# Designing a minibinder against ribosomal protein uL14

The target is large ribosomal subunit protein uL14 from Thermoproteota.

Target sequence: MAKRGGPRTVGVPWRFHLTPGIFMNSLVNVADNSGAKVVKVIGVVGHYSKNVHRRIPGVSVGDMVVVSVQEGKPEMRKQILRAIVVRQRRPFRRPDGTWVAFEDNAVVIVTEEGQVKGTEVHGPVAMEAAQRWPQVASIATMII

Starting binder sequence: MKYDILLPGYKLYTDPIEYEKNGYTIYEYKFKNEKDDDNYILIIELLVDKDGKIKAVIIIEPLQ

Modelled complex:
Amino acid sequence: MAKRGGPRTVGVPWRFHLTPGIFMNSLVNVADNSGAKVVKVIGVVGHYSKNVHRRIPGVSVGDMVVVSVQEGKPEMRKQILRAIVVRQRRPFRRPDGTWVAFEDNAVVIVTEEGQVKGTEVHGPVAMEAAQRWPQVASIATMII
Amino acid sequence: MKYDILLPGYKLYTDPIEYEKNGYTIYEYKFKNEKDDDNYILIIELLVDKDGKIKAVIIIEPLQ
Repeated sequence: MAKRGGPRTVGVPWRFHLTPGIFMNSLVNVADNSGAKVVKVIGVVGHYSKNVHRRIPGVSVGDMVVVSVQEGKPEMRKQILRAIVVRQRRPFRRPDGTWVAFEDNAVVIVTEEGQVKGTEVHGPVAMEAAQRWPQVASIATMII
Repeated sequence: MKYDILLPGYKLYTDPIEYEKNGYTIYEYKFKNEKDDDNYILIIELLVDKDGKIKAVIIIEPLQ
């Protein structure tokens, strides 16, 4: 039962509706050492199904997004860049039945071709991002 | 153990373990359903950094 001052509690992942995902205008952390610290998601690179969908675009680990730099080095602020989502707070389920949830939402900065700008990533990187983007995997220290 | 996992209907199958990987500590808890022993073991892993902050939660269910 609930106890005041007790240990931390880990919730069950089927309550994923309680954790918001990454969407347009979300502020997310930059996990690399590129010079950007916080970015705003302003677009998603890639395709919906070839059947046109009317849903609001969602963003998940492994997606390439278009971002606007909100905090960071002065020369980077307000720049429009590409980034790869490497962490998300909202739990997601893998095909093997595993659920994963990260502490924060995070991206790494890349070129339009997917080449990383930084040389290292702070914190864990989702396997989905590392598998899809070899350049992201090359700077990751912990892939889960 | 350092963290208490609230999982109604399950009990720890074995003592929790911890190990280190790439500068993180992983705490692993194995749970078994209290009402049924059908070899279903639910594994919960906490990825914790050197400052003691939980960076990720991983829940592993066996494939059927």

All structures and binding effects here are computed predictions, not measurements.

## Trial 1: Ile58Lys

The starting binder is our first parent sequence, the best design so far. Its Ile58, on strand 5, rests against target Val100. Computed against the parent sequence, Ile58Lys is flat for binding and is not kept.

Lysine meets target Thr98 but brings its positive charge near Arg94. Binder residues 3–5 also release the target, at no evident net cost.

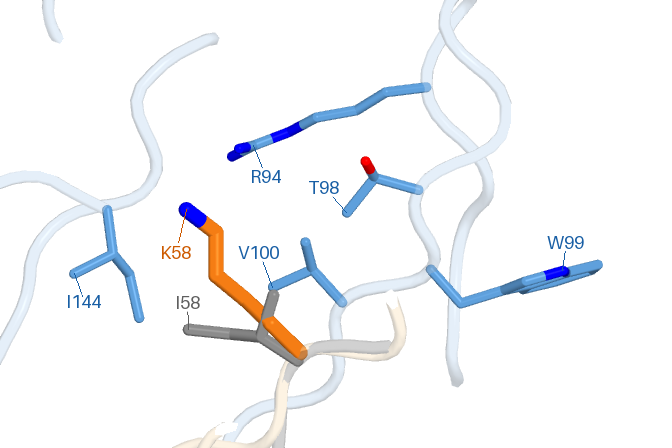
Ile58Lys (old side chain gray, new orange) near target Arg94, Thr98 and Val100 (blue). The close-ups each come from a single predicted structure, whose polar contacts are dashed; the text follows the consensus of the predictions, so the two can differ.

## Trial 2: Asp4Val, Leu7Met, Lys21Phe

Binder loop residue Asp4 shares a backbone hydrogen bond with target Arg8, Leu7 grazes target Val12, and Lys21, on strand 2, contacts target Met142. The variant is predicted to perform worse than the parent sequence.

Val4 trades the hydrogen bond for contact with target Pro7, while Met7 and Phe21 lie against target Val12 and Met142. These contacts single out no culprit.

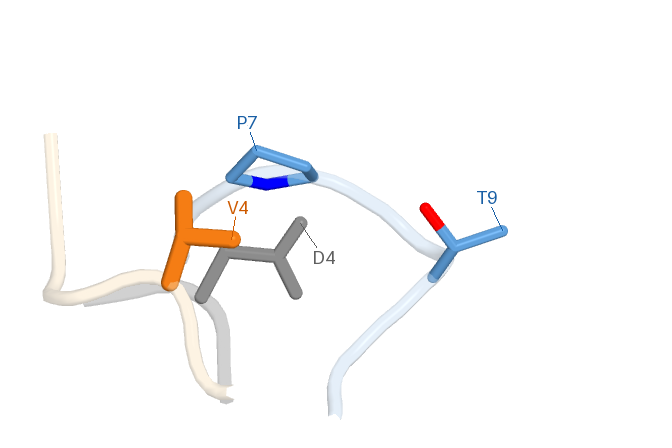
Asp4Val near target Pro7 and Thr9, with the old binder overlaid on the new pose.

## Trial 3: Leu63Val

Leu63, in the binder's tail, leans on target Asp96. Here Leu63Val keeps predicted binding steady and is not adopted.

The shorter valine hardly reaches Asp96, suggesting that this contact contributes little.

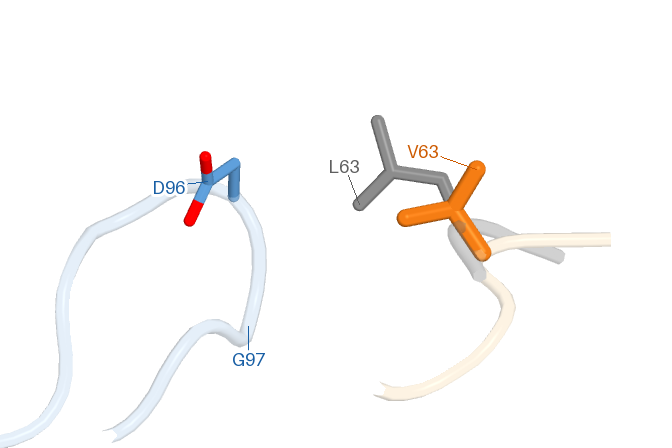
Leu63Val near target Asp96 and Gly97.

## Trial 4: Glu45Asp, Ile58Lys, Leu63Lys

Binder Glu45, on strand 4, has no lasting target contact; Ile58 and Leu63 touch target Val100 and Asp96. The bottom line is that predicted binding is unaffected, so the parent sequence stays.

Asp45 and Lys63 find no stable partner. Lys58 lies along target Thr98 and Val100 despite nearby Arg94, so its hydrocarbon stem may substitute for isoleucine.

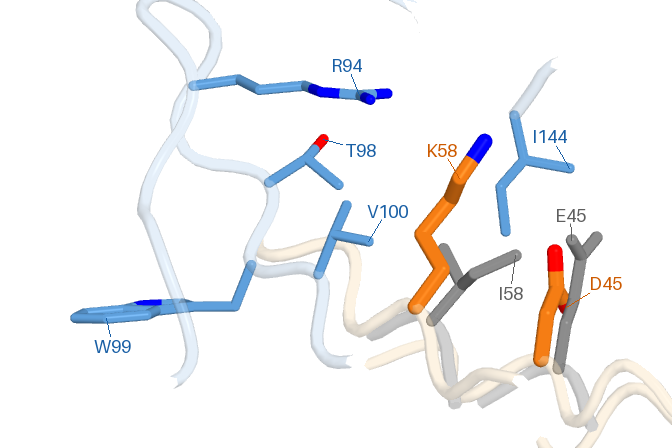
Ile58Lys and Glu45Asp, with target Arg94, Thr98 and Val100.

## Trial 5: Lys21Met, Ile54Arg, Val57Tyr

Binder Lys21 contacts target Met142, and loop residue Ile54 brushes target Glu103. Val57, on strand 5, touches target Val10 and pairs backbones with Ala101. The modelled variant looks like a far worse binder than the parent sequence.

No reliable pose emerges. Tyrosine may crowd the paired strands, although its effect is not isolated.

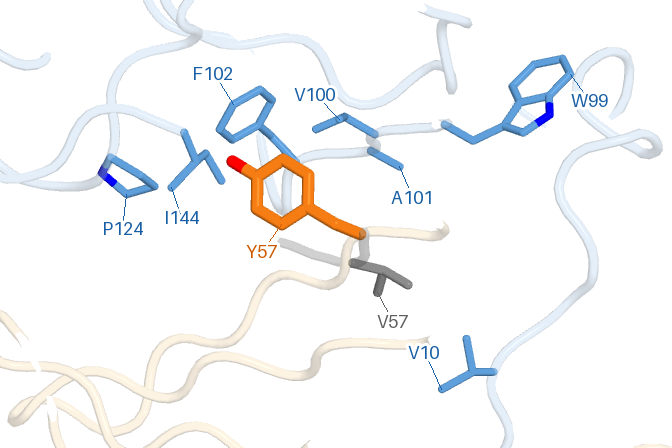
Val57Tyr overlaid on the earlier pose, near target Val10 and Ala101.

## Trial 6: Ala56Arg

Ala56, on binder strand 5, sits against target Phe102. Once arginine is in the sequence, predicted affinity is much lower.

The binder cannot be placed with confidence. A long, charged side chain probably does not fit where a methyl group meets the target.

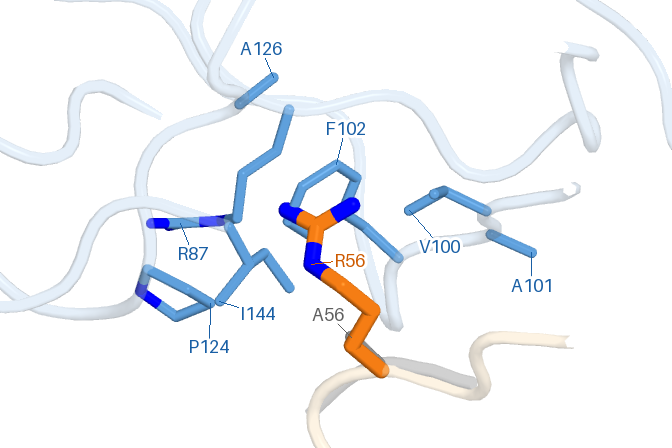
Ala56Arg overlaid on the earlier pose, near target Phe102, Pro124 and Ile144.

## Trial 7: Lys55Glu

Lys55, on binder strand 5, makes a salt bridge and a backbone hydrogen bond with target Glu103 and touches Pro124. Computed against the parent sequence, Lys55Glu is strongly negative for binding.

The pose is uncertain, but reversing the charge likely turns attraction to Glu103 into repulsion.

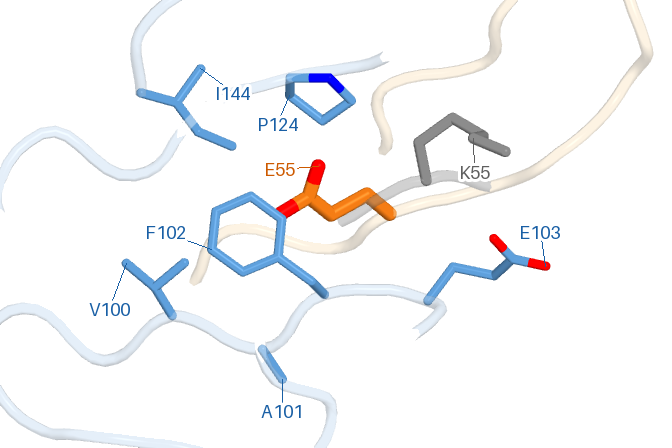
Lys55Glu overlaid on the earlier pose, near target Glu103 and Pro124.

## Trial 8: Lys21Arg, Leu47Val, Leu63Tyr

Binder Lys21 and Leu63 touch target Met142 and Asp96; Leu47, on strand 4, spans target Pro124 and Ile144. The variant is predicted to perform on par with the parent sequence, which stays.

Arg21 retains target Met142, Val47 retains only target Ile144, and Tyr63 disengages, as do binder residues 3–5. The swapped positions appear tolerant.

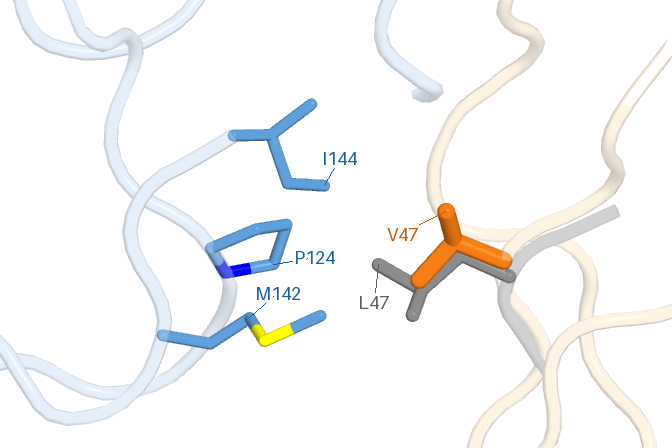
Leu47Val near target Pro124, Met142 and Ile144.

## Trial 9: Leu6Met

Binder loop residue Leu6 rests on target Thr9. Here Leu6Met leaves expected binding steady and is not kept.

Methionine only skims target Thr9 and Val10, while binder Ile59 gains contact with target Phe16. These small changes may cancel.

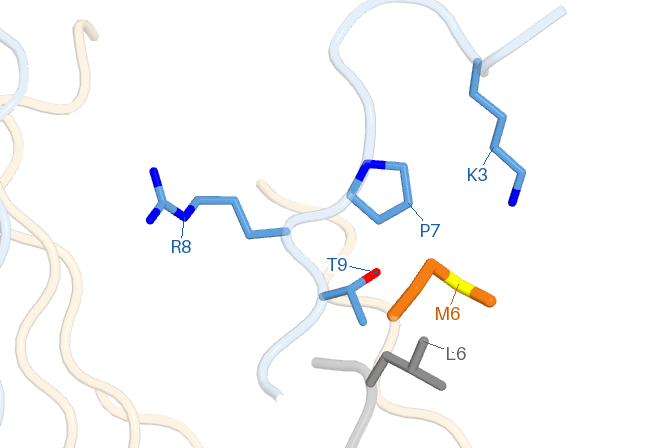
Leu6Met near target Pro7, Arg8 and Thr9.

## Trial 10: Leu7Met, Ala56Leu, Glu61Lys

Binder Leu7 grazes target Val12, Ala56 meets target Phe102, and Glu61, on strand 5, forms a salt bridge with target Arg93. The bottom line is much poorer predicted binding.

There is no dependable pose. Bulk at position 56 is suspect, given Ala56Arg, but the charge reversal at 61 could also contribute.

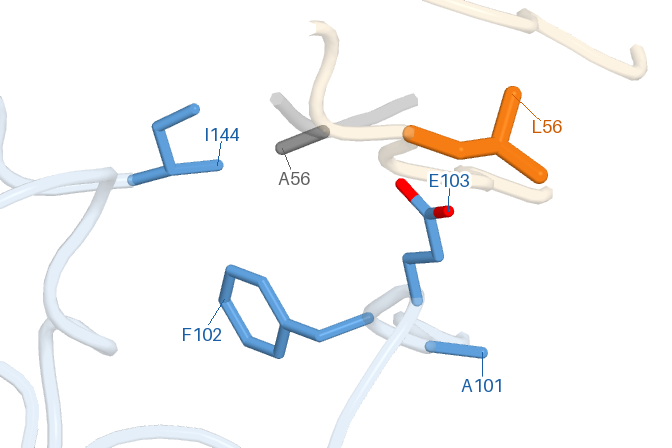
Ala56Leu near target Phe102 and Ile144.

## Trial 11: Tyr3Asp, Lys21Met, Ile26Phe

Binder loop residue Tyr3 lies against target Arg8. Lys21 contacts target Met142, which Ile26, on strand 3, just reaches. The modelled variant looks like a worse binder than the parent sequence.

Met21 and Phe26 both meet Met142, but binder residues 3–6 lose their hold. That loss may outweigh the added packing.

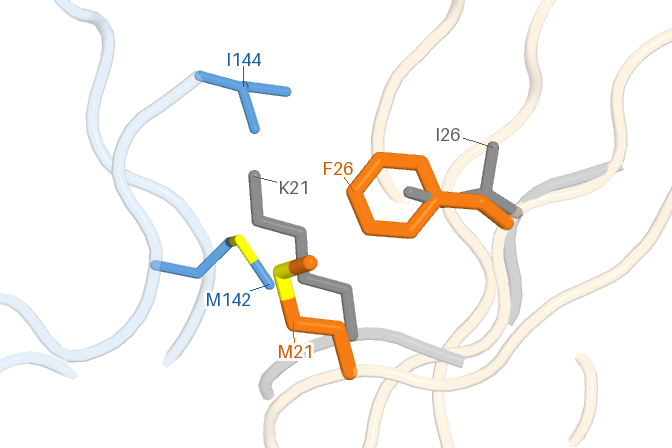
Lys21Met and Ile26Phe near target Met142 and Ile144.

## Trial 12: Ile5Ser, Ile54Ala, Ile60Leu

Binder loop residue Ile5 contacts target Val10; Ile54 and strand 5's Ile60 lightly touch target Glu103 and Thr98. With these swaps in place, expected affinity is far lower.

No trustworthy pose results. Trimming two isoleucines may remove hydrophobic support, but the swaps cannot be separated.

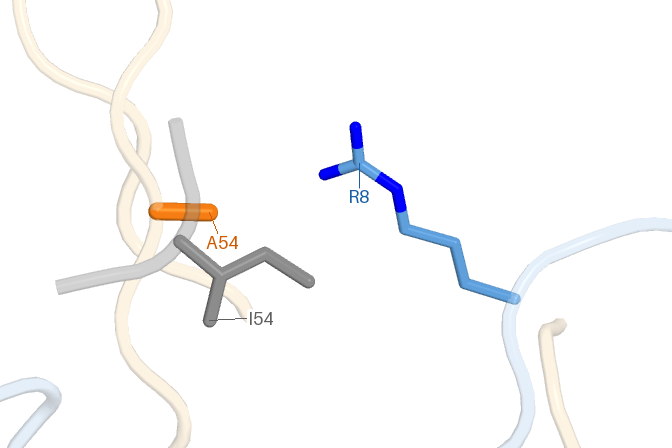
Ile54Ala overlaid on the earlier pose, near target Arg8.

## Trial 13: Val57Phe

Binder Val57 touches target Val10 and hydrogen-bonds to the Ala101 backbone. Computed against the parent sequence, Val57Phe is negative for binding.

Phenylalanine keeps the bond but packs against Ala101 instead of Val10. The pose shifts and binder residues 3–5 detach. As with tyrosine, the ring is probably too bulky.

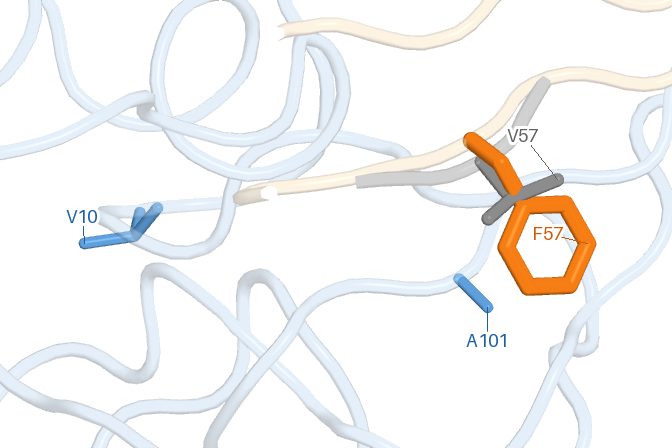
Val57Phe near target Val10 and Ala101.

## Trial 14: Ile60His

Binder Ile60 makes only glancing contact with target Thr98. The Ile60His variant is predicted to perform better than the parent sequence and replaces it.

Histidine hydrogen-bonds to Thr98, which isoleucine's side chain cannot do. The pose shifts, and binder Glu61 gains a backbone bond with target Gly97 while binder residues 3–5 let go. The new bonds plausibly secure this end of the strand.

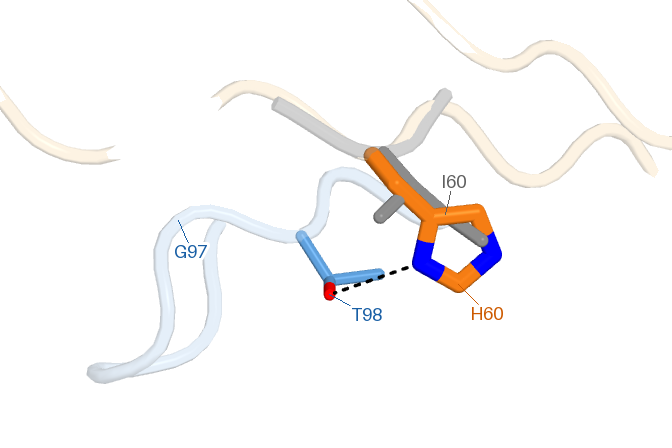
Ile60His near target Gly97 and Thr98, with the old binder overlaid on the new pose.

## Trial 15: Ile58Ser

In the new parent sequence, Ile58 contacts target Val100 and Ile144. Here Ile58Ser lowers predicted binding.

Serine scarcely reaches target residues 98–100, the pose moves, and binder Glu61 and Leu63 lose contacts. Since lysine is tolerated in the starting binder, the position probably needs enough hydrocarbon to cover this patch.

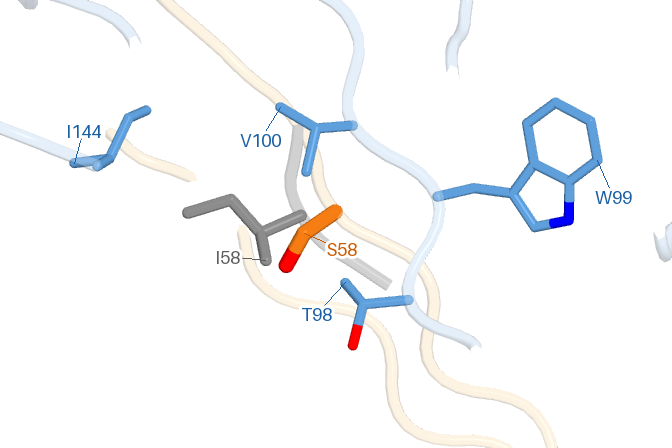
Ile58Ser near target Thr98, Val100 and Ile144.

## Trial 16: Lys2Pro, Asp4Glu, Leu6Pro

In the parent sequence, none of these loop residues holds the target steadily. The bottom line is improved predicted binding, and all three swaps carry forward.

The pose shifts. Pro2 forms a backbone hydrogen bond with target Arg8; Glu4 pairs backbones with target Arg8 and Val10 and touches Pro7; Pro6 meets target Thr9. Binder Tyr3 and Leu46 also gain contacts. Prolines restrict backbone motion and may preshape this segment, though no swap earns individual credit.

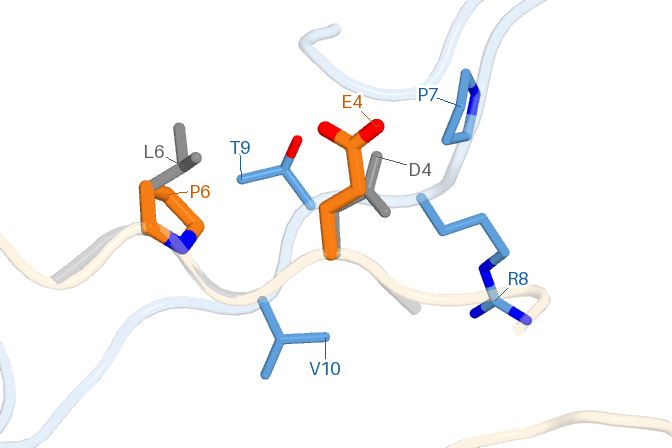
Asp4Glu and Leu6Pro near target residues 7–10, with the old binder overlaid on the new pose.

## Trial 17: Asp37Lys

Asp37 occupies a binder loop and has no persistent target contact. The modelled variant looks like neither a better nor a worse binder than the parent sequence, which stays.

Lysine finds no partner either, so charge here probably matters little.

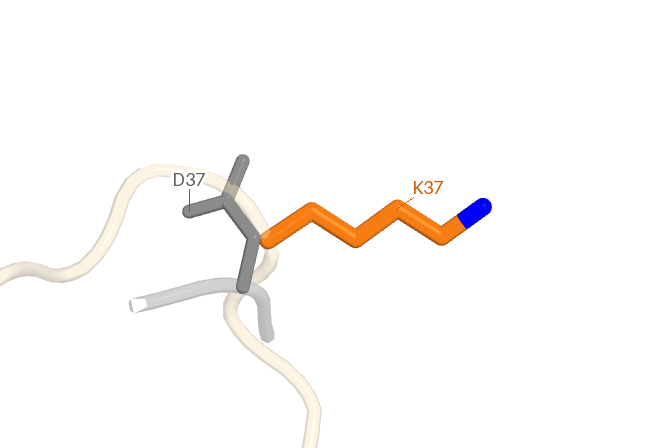
Asp37Lys, with no target residue close enough to draw.

## Trial 18: Leu7Glu

Binder loop residue Leu7 now rests against target Trp14. Once glutamate is in the sequence, predicted affinity is much lower.

Glu7 makes no stable contact, and binder Pro2 and Tyr3 lose theirs. Leucine against the aromatic ring likely provides a hydrophobic anchor that a carboxylate cannot.

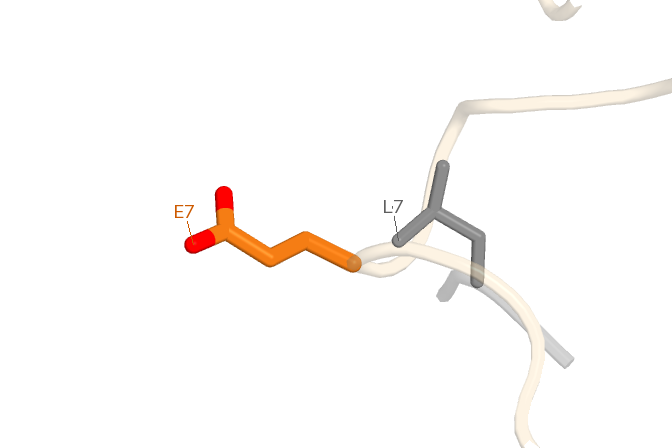
Leu7Glu, with the old binder overlaid on the new pose and no target residue close enough to draw.

## Trial 19: Ile58Leu

Binder Ile58 lies against target Val100 and Ile144. Computed against the parent sequence, Ile58Leu is flat for binding and is not adopted.

Leucine covers target Thr98 and Val100, and binder His60 adds packing with Thr98. Similar hydrophobic bulk seems sufficient despite different branching.

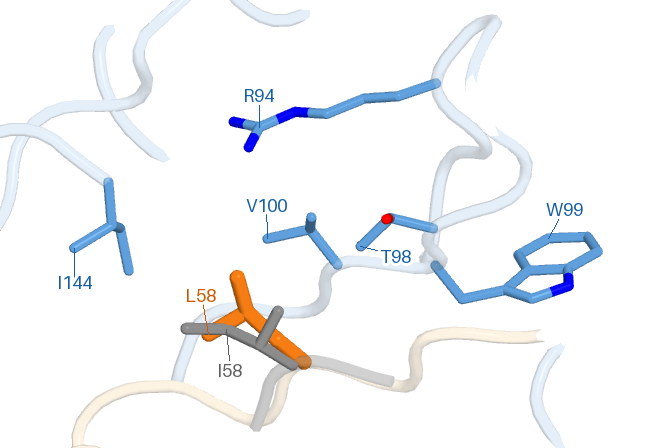
Ile58Leu near target Thr98, Val100 and Ile144.

## The final design

The best design carries Lys2Pro, Asp4Glu, Leu6Pro and Ile60His. It is predicted to bind far better than the start, with a confidently modelled interface.

Final sequence: MPYEIPLPGYKLYTDPIEYEKNGYTIYEYKFKNEKDDDNYILIIELLVDKDGKIKAVIIHEPLQ

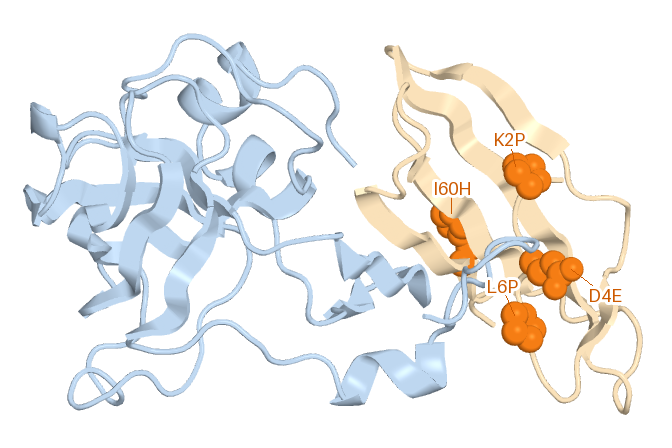
The final complex, with the target pale blue, the binder pale orange and the changed side chains as orange spheres.

## What this target wants from a binder

The predictions favor a binder strand whose residues 55, 57, 59 and 61 pair backbones with target Glu103, Ala101, Trp99 and Gly97. Along it they favor positive lysine at 55, small alanine at 56, compact valine at 57, substantial hydrocarbon at 58 and hydrogen-bonding histidine at 60.

They also favor an N-terminal segment that follows target residues 7–14, with Pro2, Glu4 and Pro6 as a set and hydrophobic Leu7 against target Trp14. Binder positions 21 and 47 add packing around target Met142 and Ile144 and appear more forgiving, while 37 and 63 seem to matter little.

The predictions argue against negative charge at binder positions 7 and 55, bulk at 56, aromatic rings at 57 and a small polar residue at 58.